The target is a bacterial YceI family protein.

Target sequence: MNRLRLAGLAGLFALLSTPAFAAPGSMQLKGQAKWVSDAPVEKIVGTAEGTGELSIDLDDLTTLKGKITMPVESMKTGNGQRDEHLKGSDWLDAAQFPNIEFTVAEVKITQPTSGDPIKEAKVEVSGDFSLHGVTTRLTAPATLKWKGNQVKIATAFQIKLADYQVKGKSGVVGNKVGETIAIDVDIRGEIK

Starting binder sequence: MSESPADRFLRLMIEAYRRVLGAPARGYDPSDYEFYREVLSEDELFAIGRRILDELEAARRRR

Folding the sequences together gives this model.
């Protein structure tokens, strides 16, 4: 099977010119985020669940587009009263702002595709991150891994709650909830 | 899905590498293990576990 390595053959493109429209495939991703608030009074470790409606051509990762949605109602801290307070009007106000969203705008390849049997690449993803009704431009590193049409996307980044006008009950973040929230996302799906 | 011999070998090699070297093997953190189980054949899983073991042994020789 050594002769089926077609990735480096420019002549093969010429032979396939008629069906050569390469279009991004769509994928519906599911997964989890883990988030950490580490303040002097209390460290909070939580989870959230989310979905992505994305598209990508794995032969050109800069074509990655779409949106990841994370319902505020999916957030859990292991404490039901804290979960209710976090979703309340003093914090994330889920009644008015039910979803955390990230919309992909630009993708820059930082480590090109390599690896076998799992392909891996690293990118820098920029986009609009919406939390608490406030949208900011966020840039985060991400790792894409895939075999065939099965894809995993992982990223880790930080946000500051003050940037999203989240002030807490006293109007000051810092003592009971950390000013900076560390976020790790792992989502998976299949390109169709 | 039950854990096959290949799954167990890979998991044990990932854990051993982290325990001995104080850091995960490059590209083989816990989230990689579950993805690998879902998408790789048994032979491919053994091969990855073997590569991790070989890297661990080489690192121990260098101190």
């Amino acid at each position: 099977m050594n002769r089926l390595r077609l990735a480096g053959l420019a002549g093969l493109f010429a032979l396939l010119s008629t069906p050569a429209f390469a279009a991004p495939g769509s994928m519906q991703l599911k997964g989890q985020a883990k988030w950490v608030s580490d303040a002097p009074v209390e460290k909070i470790v939580g989870t959230a669940e989310g979905t992505g409606e994305l598209s990508i051509d794995l032969d050109d990762l800069t074509t990655l587009k779409g949106k990841i949605t994370m319902p505020v109602e999916s957030m859990k801290t292991g404490n039901g009263q804290r979960d209710e307070h976090l979703k309340g009007s003093d914090w994330l106000d889920a009644a008015q702002f039910p979803n955390i969203e990230f919309t992909v705008a630009e993708v820059k390849i930082t480590q090109p595709t390599s690896g076998d049997p799992i392909k891996e690449a690293k990118v820098e993803v920029s986009g609009d991150f919406s939390l608490h009704g406030v949208t900011t431009r966020l840039t985060a590193p991400a790792t894409l891994k895939w075999k065939g049409n099965q894809v995993k996307i992982a990223t880790a980044f930080q946000i500051k709650l003050a940037d999203y006008q989240v002030k807490g009950k006293s109007g000051v973040v810092g003592n009971k909830v950390g000013e900076t929230i560390a976020i790790d996302v792992d989502i998976r799906g299949e390109i169709k | 899905m039950s854990e096959s011999p290949a799954d167990r070998f890979l998991r044990l090699m990932i854990e051993a590498y982290r325990r001995v070297l104080g850091a995960p093997a490059r590209g083989y953190d816990p989230s990689d293990y579950e993805f690998y189980r879902e998408v790789l054949s048994e032979d491919e899983l053994f091969a990855i576990g073997r590569r991790i073991l070989d890297e661990l042994e080489a690192a121990r020789r260098r101190r």

All structures and binding effects described here were computed, and none should be taken as an experimental finding.

D29L+E38I+S41K+E44Y, within the binding region of the starting binder, was predicted to disfavor binding. Binder E38 had formed a salt bridge with target R188, while binder E44 had paired with target K147 and rested against P117. D29 and S41 had made little or no contact. The variant could not be placed reliably on the target, perhaps because it removed acids that complemented a basic surface. The starting design remained the template, the design on which the next substitutions were made.

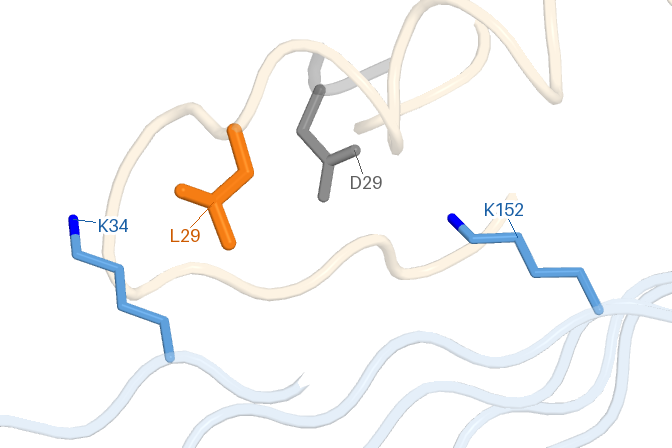
D29L overlaid on the template's pose near target K34 and K152, with the old side chain in gray, the new one in orange and target residues in blue. Each close-up shows one of several predicted models, with close polar atoms joined by dashes; the discussion ignores those that don't recur across predictions.

S31D+L40M+E44N likely made the binder much looser than the template, and no dependable pose emerged. Binder S31 had hydrogen bonded to target K152, and binder L40 had nestled against target P117, I118 and K147. Asparagine at 44 could not keep the charge pairing with K147, though its share of the loss could not be separated from the others.

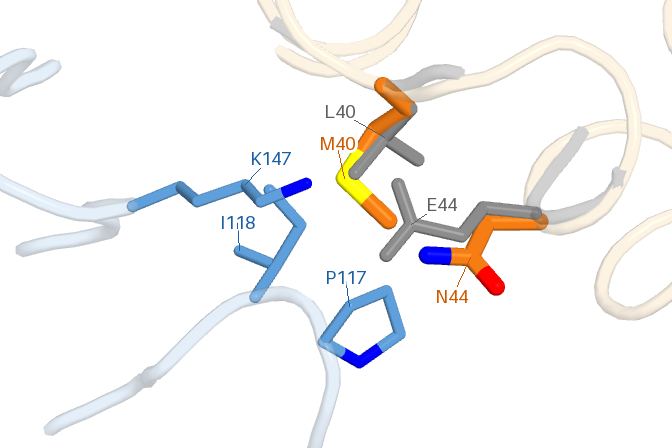
L40M and E44N overlaid on the template's pose, with target P117, I118 and K147.

The G27D+Y36F+A47R+R51Q substitutions enhanced predicted affinity. Binder G27 had only grazed the target, whereas D27 formed a salt bridge with target K122, despite lying near the like charge of E120. On the binder's third helix, R47 paired with target D116, which A47 had not reached, and Q51 hydrogen bonded to the D116 backbone. Binder F36 lay against target I118, as the tyrosine had. The new polar contacts plausibly outweighed the loss of binder F35's contact with I118 and binder V39's backbone hydrogen bond to target K147. This variant became the template.

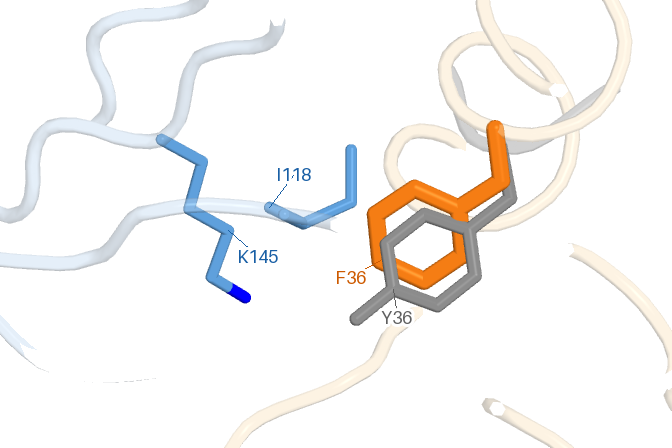
Y36F beside target I118 and K145.

F36K+E38Y, in the binder's second helix, was predicted to strongly disfavor binding and gave no reliable pose. Lysine put a positive charge where F36 had covered the nonpolar side chain of target I118, on a surface already rich in lysines. Tyrosine also gave up the charge that E38 had offered target R188. Either change could have contributed.

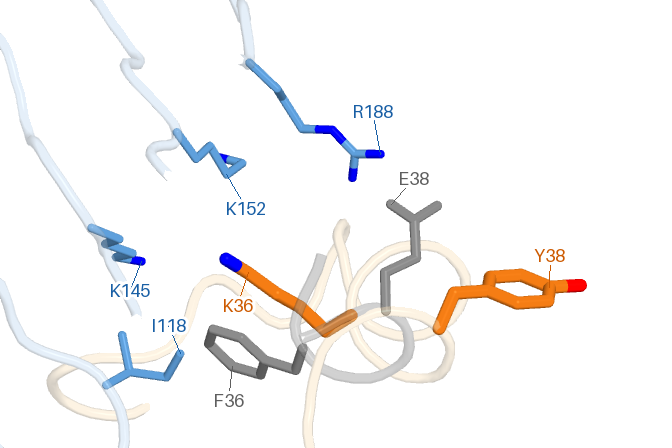
F36K and E38Y overlaid on the template's pose, with target I118, K145, K152 and R188.

F36L+E44D+R47L likely made the binder far looser than the template, leaving its placement uncertain. Leucine kept binder position 36 nonpolar but offered target I118 no ring. Aspartate kept the charge at 44 with a shorter reach toward target K147, and L47 could not pair with target D116. Keeping the chemical class at 36 and 44 was not enough in this combination.

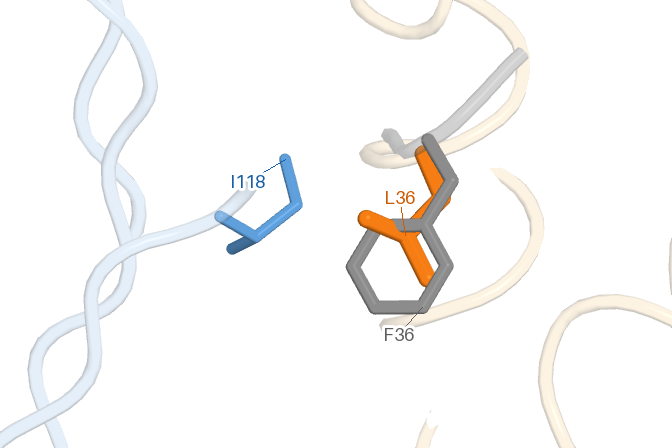
F36L next to target I118.

The D27S+D32E+F35E substitutions sharply reduced predicted affinity, and the complex had no well-defined pose. Binder F35 had lain across the target's strands, touching K145, W146, Q150, V151, K152 and R188. The long stems of lysine and arginine can cradle an aromatic ring, and glutamate probably filled that space poorly. The variant also removed binder D27's pairing with target K122 and lengthened D32, the partner of target K145 and K152.

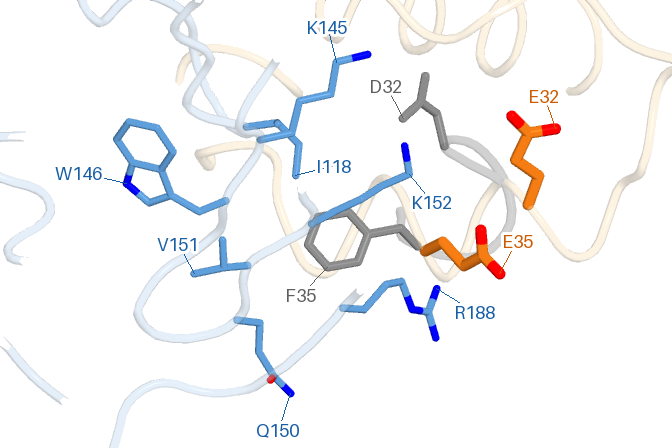
F35E and D32E overlaid on the template's pose, with target residues including K145, W146, K152 and R188.

E38V+L40F, at the end of the binder's second helix and in the following loop, was computed to disfavor binding heavily. Valine could not form a salt bridge with target R188, and phenylalanine may have been a poor fit where L40 had met target P117, I118 and K147. Without a trustworthy pose, neither explanation could be checked.

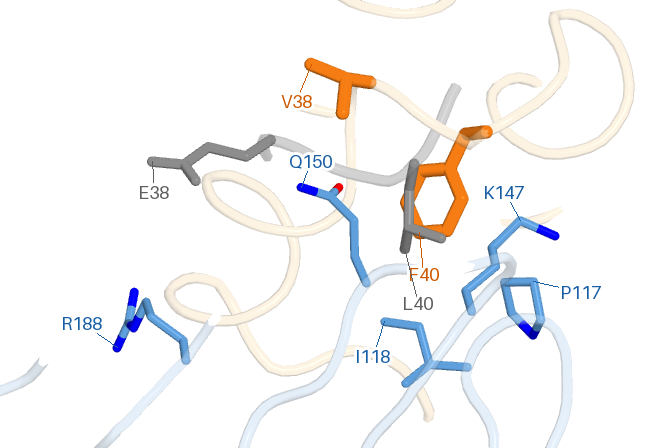
L40F and E38V with target P117, I118, K147, Q150 and R188.

F35M+F36L likely made the binder much looser than the template, again without a settled pose. Both positions stayed hydrophobic, but both lost their rings, one from the target patch around V151 and K152 and the other from target I118. This suggested that flat, bulky side chains mattered at one or both positions, beyond hydrophobicity alone.

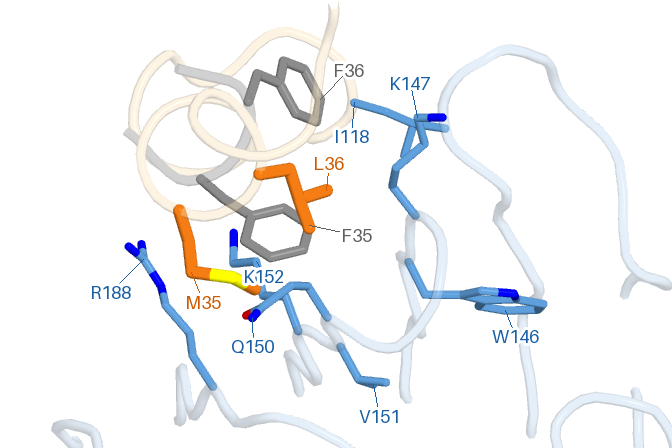
F35M and F36L among target residues including I118, W146, V151 and K152.

The R18Q+V39I substitutions raised predicted affinity. Binder V39 had touched target K147 and Q150, and the slightly larger isoleucine met I118 and Q150, perhaps filling the space more completely. Position 18, in the binder's first helix, made no lasting contact as either residue. I39 therefore offered the more direct explanation, although it was not tested alone. Both substitutions entered the template.

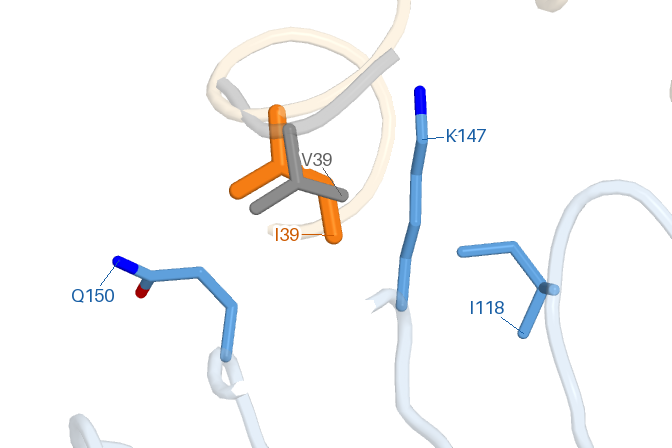
V39I with target I118, K147 and Q150.

P30E+R37K+L56V was predicted to strongly disfavor binding, although none of these binder positions made steady contact with the target before or after. Elsewhere, binder D27 lost its salt bridge to target K122 and its backbone hydrogen bond to K145, while binder F36 and I39 gained packing. The substitutions may have shifted the binder indirectly, but the contacts did not show how.

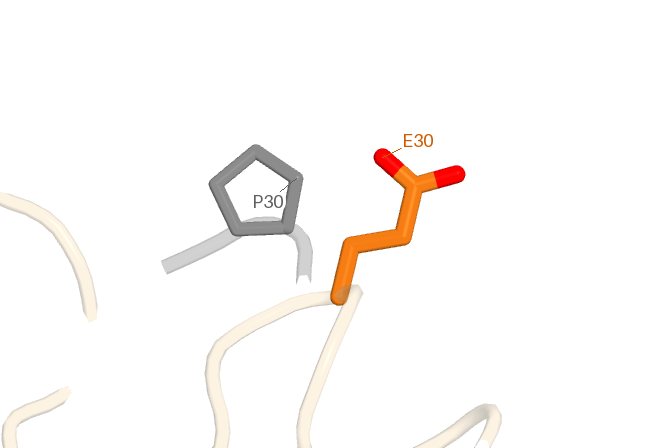
P30E, with no target residue close enough to be drawn.

A25S+I48F likely made the binder far looser than the template. Binder A25 had brushed target K122, and serine kept no steady contact. F48 lay against target P117 and I118 just as I48 had. Binder S31 lost a hydrogen bond to target D186 that it made in this template, while binder F36 gained contacts with target W146, K147 and Q150. These shifts did not clearly account for so large a decline.

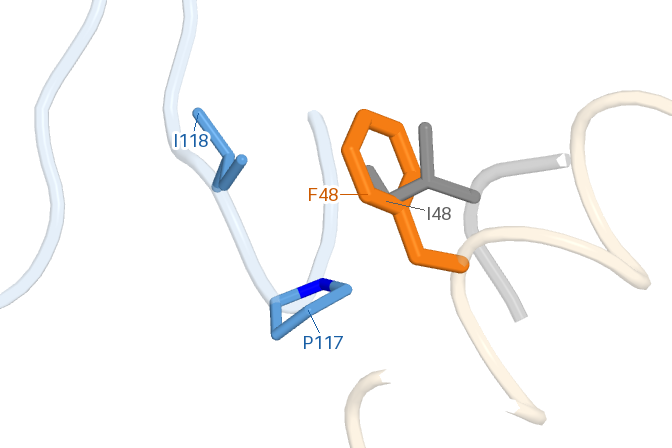
I48F against target P117 and I118.

The I39Y+L40D+E44P substitutions greatly reduced predicted affinity, and no credible pose was found. Tyrosine added bulk where binder I39 had fitted against target I118 and Q150, and aspartate put a charge in L40's largely nonpolar niche. Proline removed the acid facing target K147 and may have disturbed the binder's third helix.

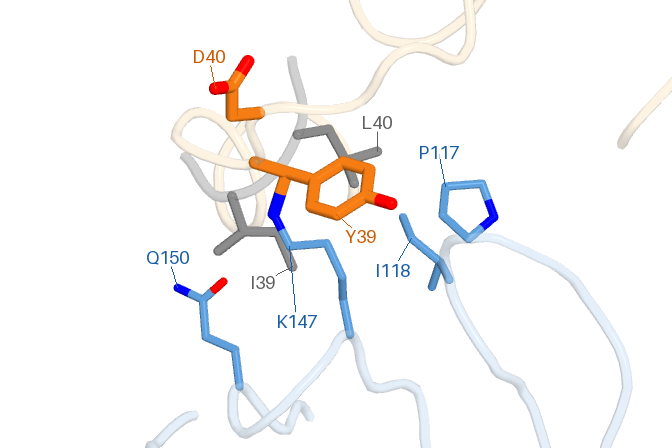
I39Y and L40D overlaid on the template's pose, with target P117, I118, K147 and Q150.

D29R+D32K+I39F+Q51T, spread across the binding region, was predicted to disfavor binding severely and left the pose unresolved. Binder D29 had sat near the like charge of target D186, so reversing it might have helped. However, D32K turned the partner of target K145 and K152 into a probable source of repulsion. The variant also enlarged binder position 39 and shortened the side chain at 51 that had reached the backbone of target D116.

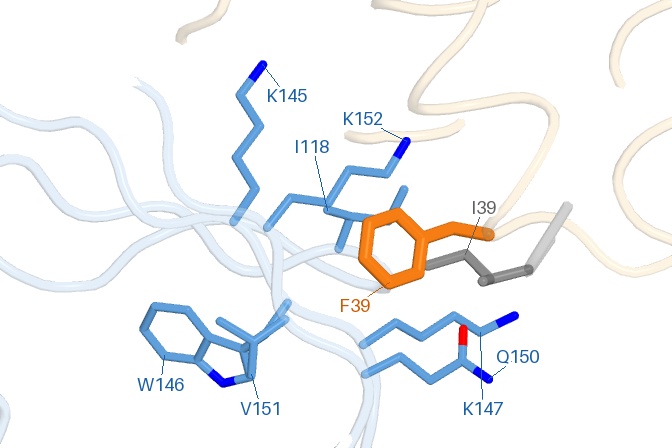
I39F with target residues including I118, K147 and Q150.

E44L+Q51E likely made the binder much looser than the template, with no reliable placement. Leucine might still have touched target P117, but it could not pair with K147. Glutamate at binder position 51 lacked the amide that can donate a hydrogen bond to the backbone of target D116, and it brought a negative charge toward that acidic residue.

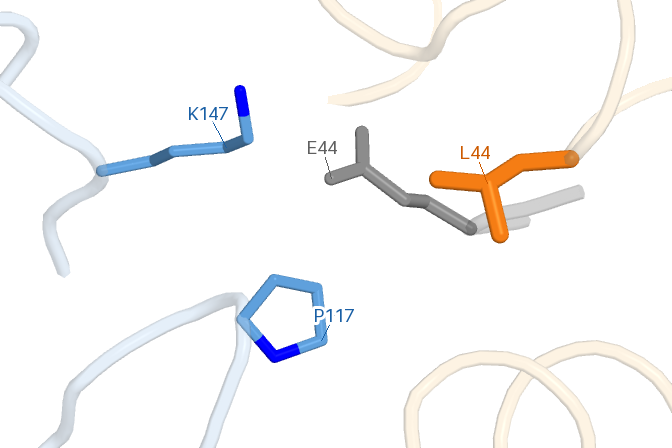
E44L beside target P117 and K147.

The F36R+E38D substitutions lowered predicted affinity by a wide margin and yielded no dependable pose. In this template, binder F36 touched both I118 and K145 of the target, so arginine would have placed a positive charge beside a lysine, echoing F36K. Aspartate at 38 kept the charge facing target R188 but shortened its reach.

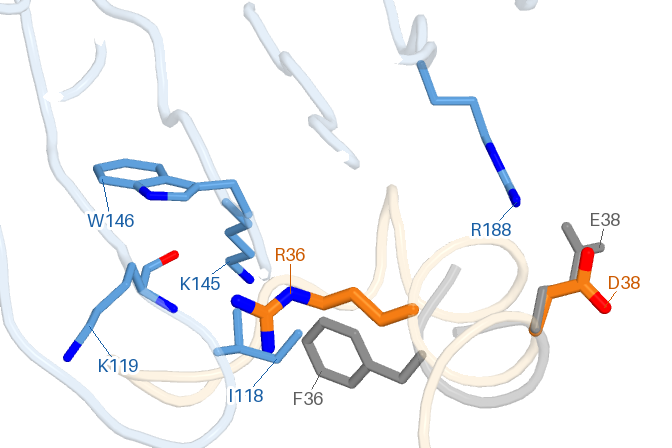
E38D and F36R overlaid on the template's pose, with target residues including I118, K145 and R188.

P30E+I48F+E55H, in and around the binding region, was predicted to favor binding. Binder E30 made no steady contact, and F48 kept the packing against target P117 and I118. H55 came just within reach of target E120, and replacing an acid there may have eased repulsion. Binder Y28 gained a hydrogen bond to E120 and settled against E120 and K145. The gain came despite the loss of binder E38's salt bridge to target R188 and of some packing by binder S31 and F35.

P30E and I48F had each appeared in a much poorer variant, so their effects seemed to depend on the accompanying substitutions. E55H was the only new one, but it was not isolated. All three entered the template.

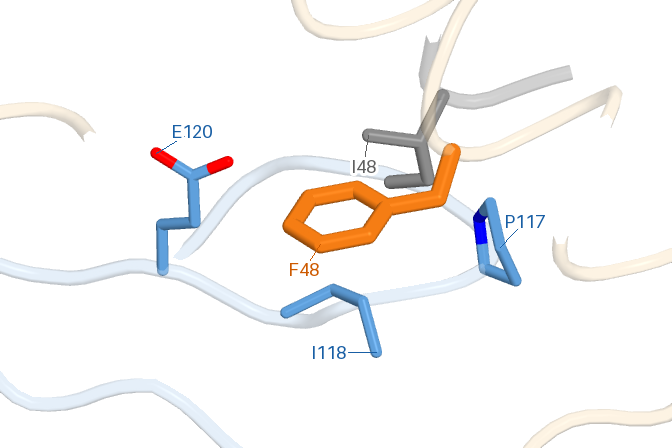
I48F with target P117, I118 and E120.

S31R+F35N+L40E+F48I likely made the binder far looser than the template, and its pose could not be established. Binder S31 had hydrogen bonded to target K152 and D186, where a long, basic arginine may have fitted poorly. N35 and E40 replaced nonpolar packing side chains with polar ones, which seemed a likelier cause than restoring isoleucine at 48, a residue earlier templates had carried.

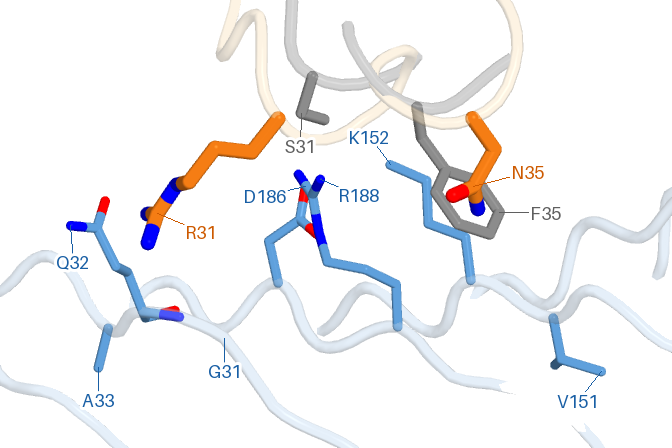
F35N and S31R overlaid on the template's pose, with target residues including V151, K152, D186 and R188.

The best design overall carried R18Q+G27D+P30E+Y36F+V39I+A47R+I48F+R51Q+E55H. Its predicted binding was far better than that of the starting design, and its interface was modelled with confidence.

Final binder sequence: MSESPADRFLRLMIEAYQRVLGAPARDYDESDYEFFREILSEDELFRFGRQILDHLEAARRRR

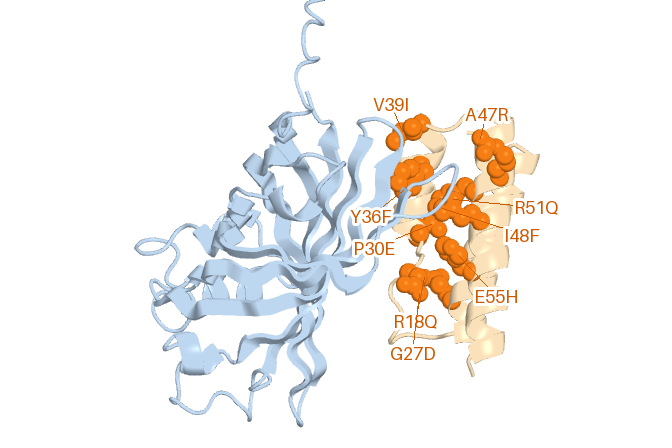
The whole final complex, with the target in pale blue, the binder in pale orange and the side chains that differ from the start as orange spheres.

Against this target, the predictions favor a nonpolar center with well-matched charges around it. On the binder, that means aromatic rings at 35, against target Q150, V151, K152 and R188, and at 36, against I118, K145 and W146. Aliphatic side chains suit 39 and 40, near target K147 and I118, and a large hydrophobic one suits 48, over P117 and I118.

Around this center, the predictions favor binder acids at 27, 32 and 44, facing target K122, K145 with K152, and K147 respectively. Binder arginines at 26 and 47 complement target D184 and D116. Hydrogen bonds come from binder S31 to target K152 and D186, Y28 to E120, and Q51 to E120 and the backbone of the D116 loop. The salt bridge from binder E38 appeared dispensable in the best design, although every variant that replaced this residue fared worse.

The predictions argue against removing the rings at binder 35 and 36, putting aromatic bulk at 39 or 40, adding charge to the nonpolar center, reversing the charge at 32, or replacing E44. Because every variant combined substitutions, these preferences are inferences from patterns, and no single position's effect was established alone.